Ranking nanobody variants against a DUF1488 domain-containing protein

The surface that this nanobody covers on its target, a DUF1488 domain-containing protein, is made of β-strands, a neighboring helical face and a few loop residues. It presents a mixture of aromatic, aliphatic, polar and charged side chains.

Target sequence: MLRIKPDHGTITFFLASGATRQMCQLATTFNTQKQAFSYLQRHRTEFERIARARLALGELEDGVVVLSML

Starting nanobody sequence: QLQLQESGPGLVKPSETLSLTCTVSGGSVSSSGYYWGWIRQPPGKGLEWIGHIDYSGSTNYNPSLENRVTISVDTSKNQFSLKLSSVTAADTAVYYCARMKKLSDYAFYLNYRGQGTLVTVSS

Backbone model:
């Protein structure tokens, strides 16, 4: 079962765009939340685009869009 | 180190108001740049964002719930709260409070969250 904040380098964010309201998780190989957040922030536009595309296809795990590193 | 803890009744009757409080320790609800939010997960369903309040008192609510939701801050107790009025069985869920940080105009990062508390709406 997925949790909102799993351990280590998995990072949770909330996507709010127009009418879209979606919880997302990015699974990374980083050892800390700080590193994972920096990676997400550096690539935020791409991850937002990918998350919206996956949501449009209904690709959810426990109601969360799960993303992988680029 | 920041910690968030949900508290409130685990059982609420239909048509009444669900009221939860999140107690913040190891940080301040008044810290600029942070948003304080509520999220829920009904049994067997996905996670749903309820709303958040920022350090300036500005609120943003899920449009599907906005006519029933109030989020507020009590800086003297270092707490923020959720009130959800006119509840039905559909509002049964695990409720989480969270500290969020703005990632972009369209996204918020969940920096910290509580353990979650089950609220059951039943007669």
């Amino acid at each position: 079962m997925l949790r909102i904040k799993p351990d280590h380098g998995t990072i949770t964010f909330f996507l709010a765009s127009g009418a879209t309201r979606q919880m997302c998780q990015l699974a990374t190989t980083f050892n800390t939340q700080k590193q994972a957040f920096s990676y997400l922030q550096r690539h935020r536009t791409e991850f937002e685009r990918i998350a919206r595309a996956r949501l449009a296809l209904g690709e959810l795990e426990d109601g969360v869009v799960v993303l992988s590193m680029l | 180190q920041l910690q968030l803890q949900e508290s409130g009744p685990g059982l609420v009757k239909p048509s009444e108001t669900l009221s939860l409080t999140c107690t913040v320790s190891g940080g301040s609800v008044s810290s600029s740049g942070y948003y304080w939010g509520w999220i829920r997960q009904p049994p067997g369903k996905g996670l749903e964002w309820i709303g958040h309040i920022d350090y300036s008192g500005s609120t943003n609510y899920n449009p599907s719930l906005e006519n029933r939701v109030t989020i507020s801050v009590d800086t003297s107790k270092n707490q923020f709260s959720l009130k959800l009025s006119s509840v039905t069985a559909a509002d049964t869920a695990v409720y989480y409070c969270a500290r969020m940080k703005k990632l972009s105009d369209y996204a918020f990062y969940l920096n910290y969250r509580g353990q979650g508390t089950l609220v059951t709406v039943s007669s």

All structures and binding outcomes here are computed, and none is measured. Residues are numbered sequentially along each chain, without an antibody numbering scheme. Each variant is made from the best design so far, called the working design, and is compared with it.

1. N60D replaces an asparagine in the binder's CDR2. Its original contacts are unknown, because the starting design cannot be placed reliably on the target. Should the binder carry N60D, its affinity is predicted to rise. The complex now takes a defined shape, with D60 just brushing target R21. Aspartate is about the size of asparagine but negatively charged, so attraction to the arginine is a plausible reason. N60D enters the working design.

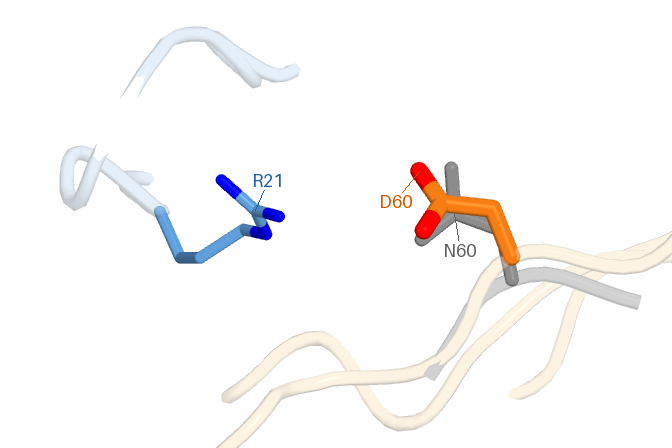
N60D near target R21, with the old side chain in gray, the new one in orange and the target residue in blue. Throughout, dashed lines are the polar contacts of just the one model drawn; some don't hold up in repeat predictions, and the text doesn't count them.

2. D60L puts a hydrophobic side chain at the same position, where the aspartate lightly touches target R21. This substitution pushes predicted binding downward. The binder no longer settles into a dependable position. Leucine offers the arginine neither a charge nor a side-chain hydrogen bond, which probably accounts for the loss. D60 stays.

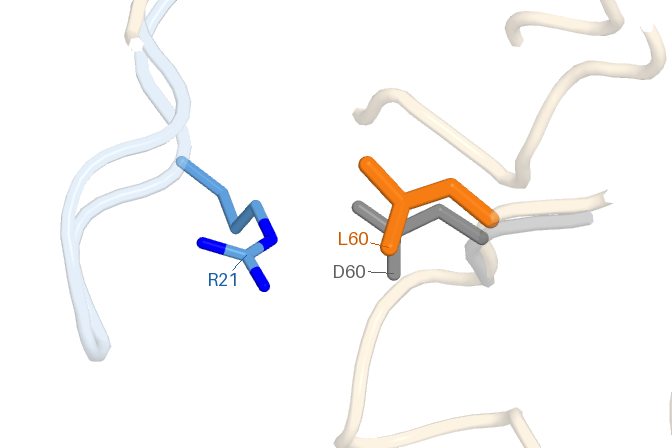
D60L on the binder, shown with target R21.

3. L103V and A107G shorten two side chains in CDR3. Binder L103 rests against L40, Q41 and R44 on the target's helical face, while binder A107 lies against target L15 and E48. Evaluated together, the substitutions hurt modelled binding. No reliable arrangement emerges from which to read new contacts. Both remove nonpolar surface, and glycine also loosens the backbone, but the loss cannot be assigned to either alone. Neither is kept.

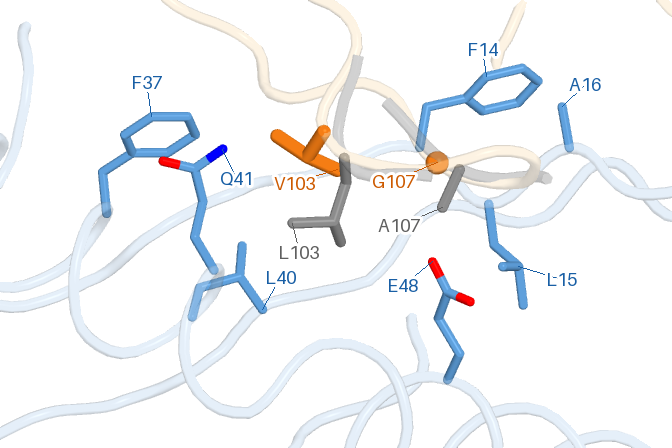
L103V and A107G, shown with target residues including L15, L40, Q41 and E48.

4. S104L changes a CDR3 serine that forms a hydrogen bond with target E48. With S104L on the binder, computed affinity decreases relative to the working design. The binder's placement becomes uncertain. Leucine has no hydroxyl to offer the glutamate and would bring greasy bulk beside its charge, so a small polar residue seems better suited here. S104 is retained.

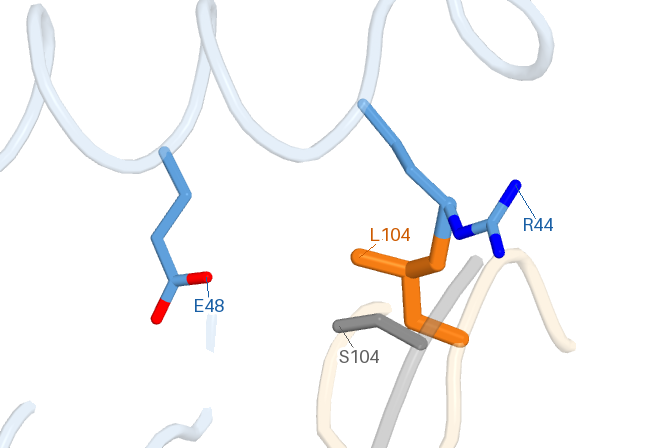
S104L, shown with target R44 and E48.

5. L110D alters a CDR3 residue that meets target T12 both through a hydrogen bond between their backbones and through packing. Carrying L110D, the binder is expected to form a weaker interaction than the working design does. The model gives no trustworthy complex. Aspartate is costly to bury and a poor former of β-strands, so it may undermine both the packing and the backbone pairing. L110 stays.

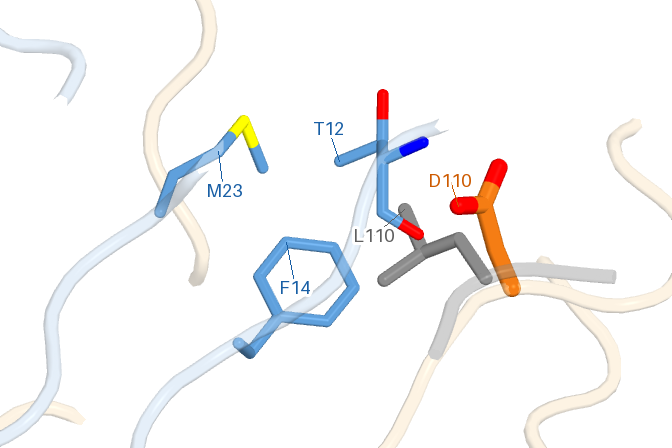
L110D, shown with target T12, F14 and M23.

6. Y106D replaces a CDR3 tyrosine that lies against target S17 and uses its backbone to hydrogen bond with target R52 and the backbone of target A16. Relative to the working design, Y106D is predicted to be highly beneficial for binding. The aspartate keeps all these contacts, although it sits near the like charge of target E48. The contacts alone do not explain so large a gain. Attraction to R52 may contribute, as may relief from fitting a bulky ring. Y106D is carried forward alongside N60D.

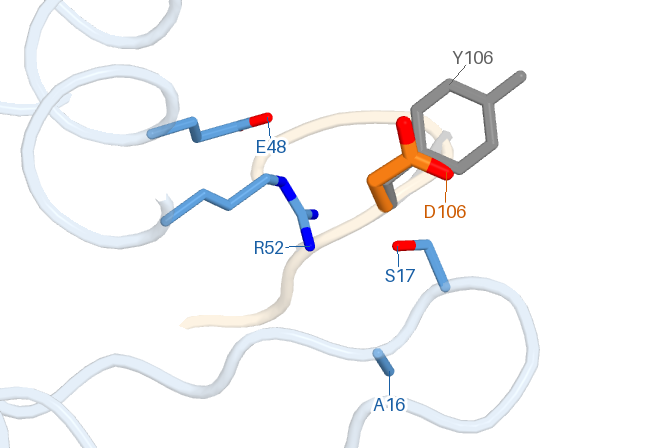
Y106D, shown with target A16, S17, E48 and R52.

7. L103E introduces a charge where the CDR3 leucine nestles against target L40, Q41 and R44. Should the binder carry L103E, its predicted affinity falls sharply. The glutamate forms a hydrogen bond with Q41, but the leucine's packing is gone. A nearby arginine does not guarantee a good home for an acid, and this patch appears to reward nonpolar bulk more than a polar bond. L103 remains.

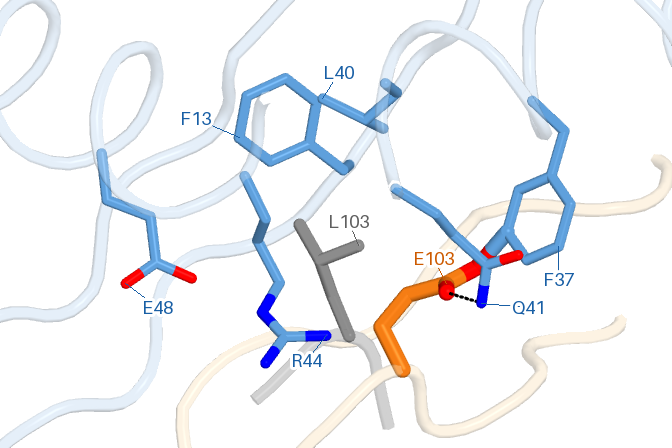
L103E, shown with target residues including F37, L40, Q41 and R44.

8. D106G removes the side chain from the CDR3 residue that touches target S17 and bonds through its backbone to target A16 and R52. In the model, D106G pushes binding steeply downward. The variant has no well-defined position on the target. Glycine can in principle make the same backbone bonds, so its flexibility may be the problem, leaving the loop less ready to form them. D106 is kept.

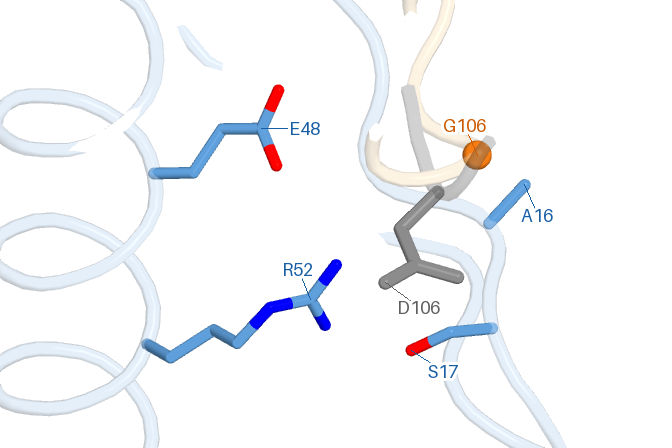
D106G laid onto the earlier design's pose, with target A16, S17, E48 and R52.

9. F108N exchanges an aromatic ring in CDR3 for a small amide. The phenylalanine pairs its backbone with that of target F14 and leans on target A16. On evaluation, F108N hurts computed binding. The backbone bond survives, but the contact with A16 disappears, as does one between binder I39 and target M23. Backbone pairing here seems to benefit from a large side chain covering the strand. F108 stays.

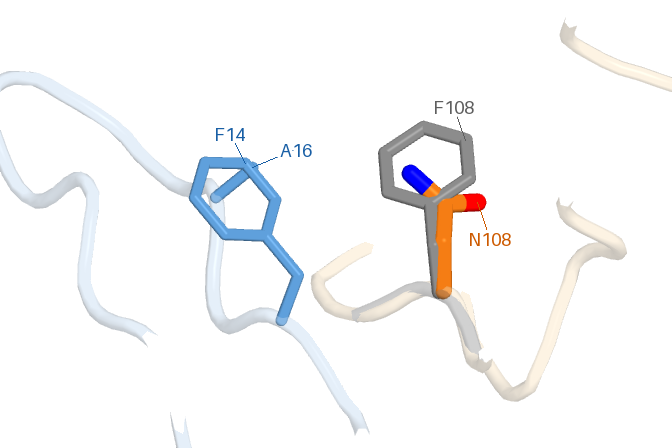
F108N, shown with target F14 and A16.

10. M100K changes a CDR3 methionine that sits against target F14. With M100K on the binder, predicted affinity drops far below that of the working design. No convincing bound arrangement remains. Lysine is long and flexible like methionine, but its charged tip favors water, and burying it beside the phenylalanine is probably costly. The substitution is dropped.

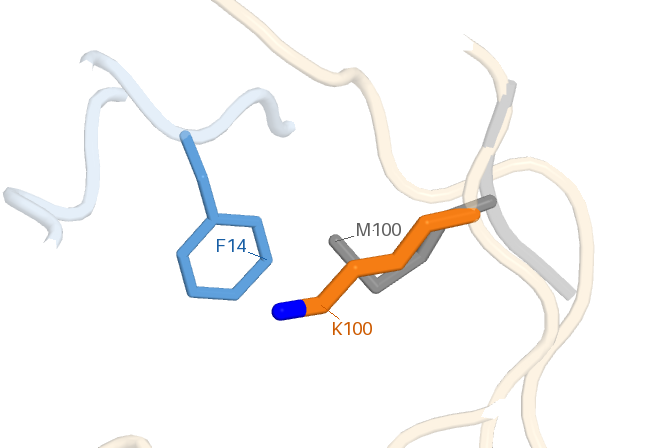
M100K, shown with target F14.

11. D106R reverses the charge of the CDR3 aspartate, which touches target S17, lies near target E48 and makes backbone bonds to target A16 and R52. Carrying D106R, the binder forms a modelled interaction that roughly matches that of the working design. Arginine preserves the backbone bonds and the S17 contact, and gains a salt bridge to E48 while approaching the like charge of R52. With opposite target charges on hand, either sign plausibly meets both attraction and repulsion. The working design keeps D106.

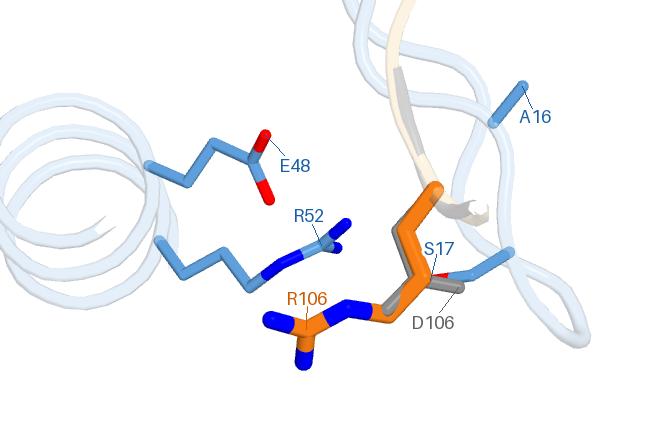
D106R, shown with target A16, S17, E48 and R52.

12. L110S places a small polar residue where the CDR3 leucine lies against target T12 and pairs with its backbone. The prediction is that L110S is strongly detrimental to binding. Serine only grazes target T12 and F37, and the backbone bond is lost. New contacts, from binder L103 to target F13 and from binder N111 to target F37, evidently do not compensate. Together with L110D, this suggests that leucine helps hold this end of the loop against the strand. L110 is retained.

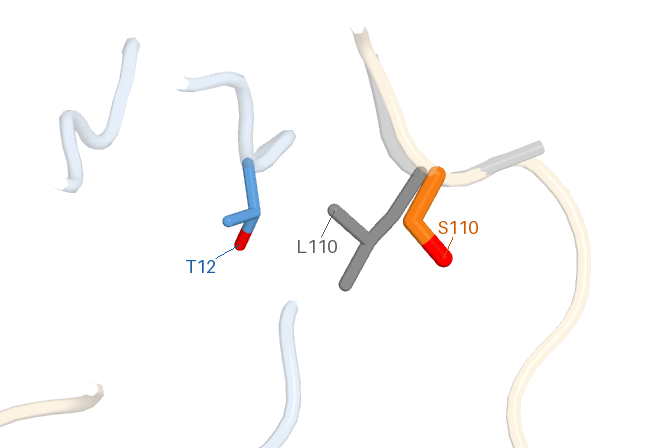
L110S, shown with target T12.

13. D60N and D106E come together. In the working design, binder D60 now forms a salt bridge with target R21, while binder D106 touches target S17 and bonds through its backbone to target A16 and R52. Should the binder carry both, its affinity is expected to fall. N60 makes only glancing contact with R21. E106 keeps the A16 bond and gains a salt bridge to R52, but leaves S17 and is still near target E48. Binder W49 also loses contact with target M23, and binder F108 with A16. A cost from losing the R21 bridge would agree with the first variant, though the two effects are not separated here. Neither substitution is kept.

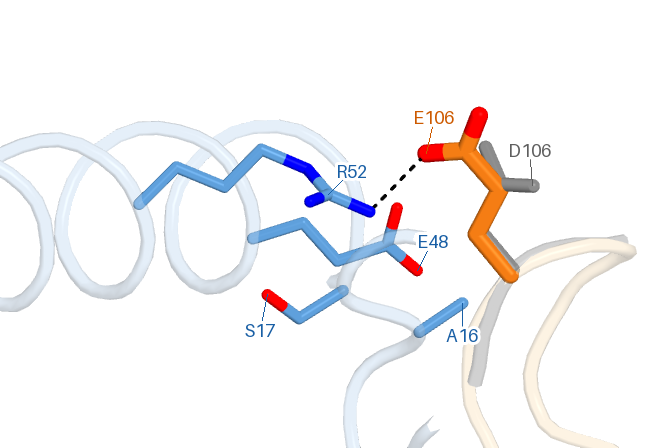
D106E, shown with target A16, S17, E48 and R52.

14. M100F and Y112L both lie in CDR3. The methionine contacts target F14, whereas the tyrosine has no consistent partner on the target. Evaluated as a pair, they help predicted binding. F100 also rests on F14, L112 makes no lasting contact, and binder I39 loses touch with target M23. A better fit between two aromatic rings is a reasonable guess, but an indirect effect of L112 cannot be excluded. Both join the working design.

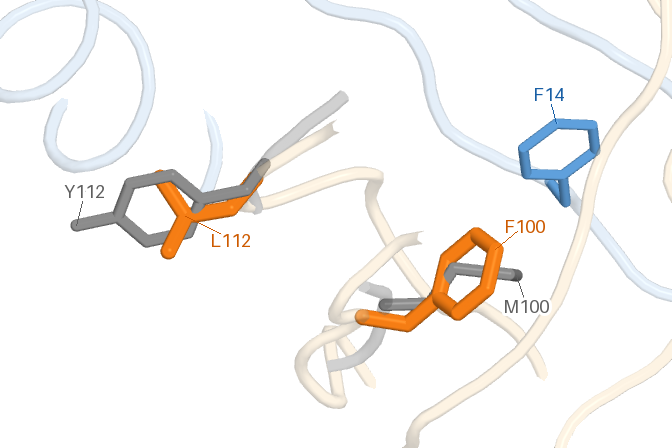
M100F and Y112L, shown with target F14.

15. F108M puts a flexible hydrophobic chain on the CDR3 residue whose backbone pairs with target F14. With F108M on the binder, modelled affinity decreases relative to the working design. Methionine keeps the backbone bond and itself lies against F14, but binder F100 loses its contact there. Since asparagine also fares worse at 108, the ring's shape may matter beyond its hydrophobicity, perhaps by organizing nearby side chains. F108 stays.

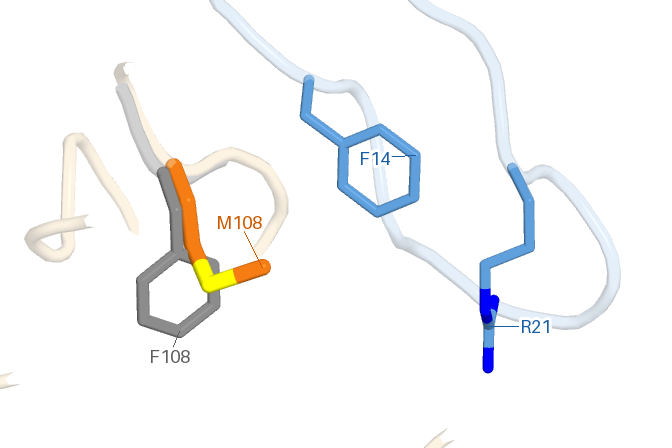
F108M, shown with target F14 and R21.

16. A107Y and L110F add two aromatic rings to CDR3. The alanine sits against target L15, and the leucine contacts target T12 and pairs with its backbone. Carrying both, the binder is predicted to interact far more weakly than the working design. It can no longer be positioned with confidence. Tyrosine may overfill the alanine's space, or phenylalanine may disturb the pairing at T12, and this variant cannot distinguish the two. Both are set aside.

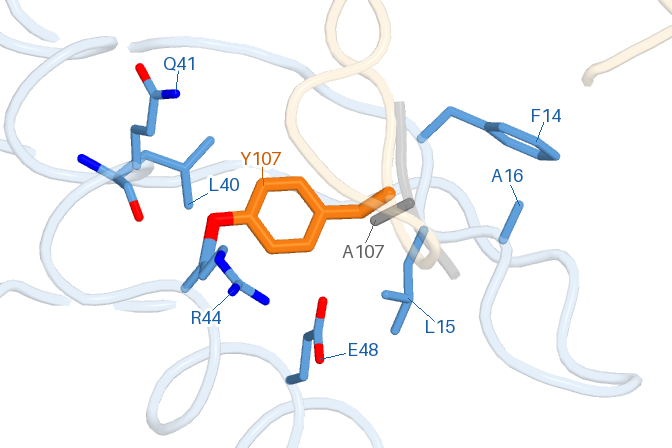
A107Y, shown with target residues including L15, L40, R44 and E48.

17. D60Q replaces the CDR2 aspartate, salt-bridged to target R21, with a longer, neutral amide. Relative to the working design, D60Q is computed to be very detrimental to binding. Glutamine makes a hydrogen bond to R21, but the binder shifts, and its Y109 trades contact with target F13 for target I11. As with asparagine and leucine at this position, the missing negative charge is the likely cause. D60 remains.

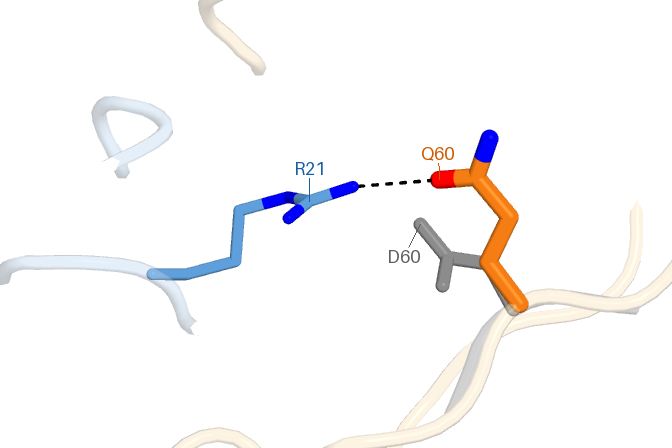
D60Q, shown with target R21.

18. Y35L changes a CDR1 tyrosine that has no persistent contact with the target. This substitution pushes predicted binding strongly upward. The leucine has no regular target partner either, so direct contacts do not explain the result. It may influence how the binder's own loops sit, though that is conjecture. Y35L is carried forward.

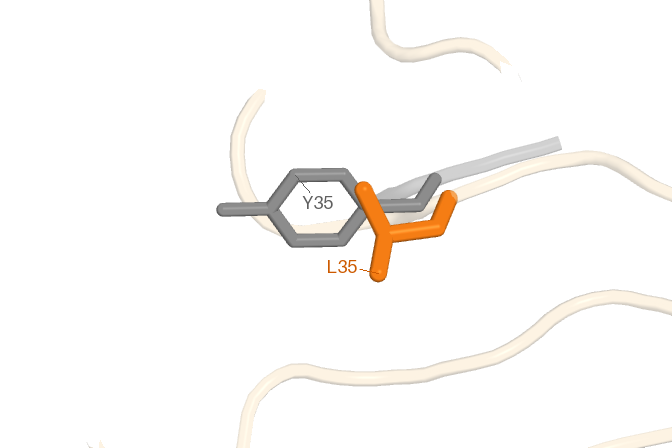
Y35L on the binder, with no target residue close enough to be drawn.

The best design of the series carries Y35L, N60D, M100F, Y106D and Y112L. Its predicted binding ranks far above that of the start, and its interface is modelled with confidence.

Final nanobody sequence: QLQLQESGPGLVKPSETLSLTCTVSGGSVSSSGYLWGWIRQPPGKGLEWIGHIDYSGSTDYNPSLENRVTISVDTSKNQFSLKLSSVTAADTAVYYCARFKKLSDDAFYLNLRGQGTLVTVSS

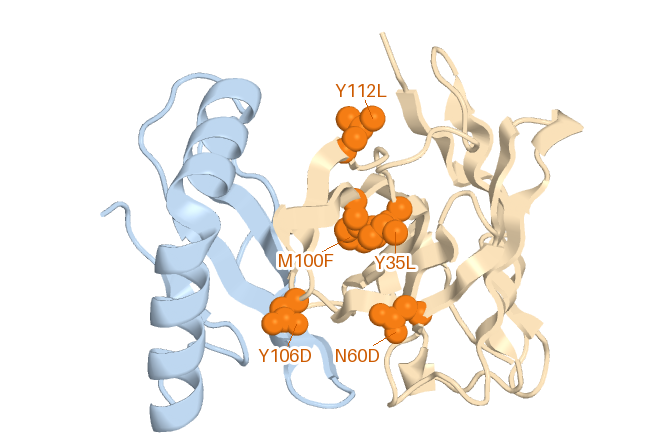
The whole final complex, with the target in pale blue, the binder in pale orange and the side chains that differ from the start as orange spheres.

The predictions favor a binder whose CDR3 runs along the target's strand, with the backbones of binder positions 106, 108 and 110 bonded to target A16, F14 and T12. The preferred side chains there are phenylalanine at 108, leucine at 110, and aspartate or arginine at 106. In the final complex, binder D106 forms a salt bridge with target R52. Binder position 100 suits a hydrophobic residue against target F14. Alanine at 107 fits against target L15, although its replacements appear only in paired substitutions.

On the helical face, the predictions favor binder L103 against target L40, Q41 and R44, and binder S104 bonded to target E48. Binder Y109, which is never varied, contacts target F13, F37 and L40 and hydrogen bonds to Q41. Outside CDR3, aspartate is favored at 60, opposite target R21, and leucine is favored over tyrosine at 35. The binder's framework residues L47, W49, P63 and Y96 supply further packing.

The changes to avoid, by these predictions, are removing the negative charge at binder position 60, placing charged residues at 100 or 103, putting small polar ones at 108 or 110, giving up the ring at 108, adding hydrophobic bulk at 104, and using glycine or tyrosine at 106.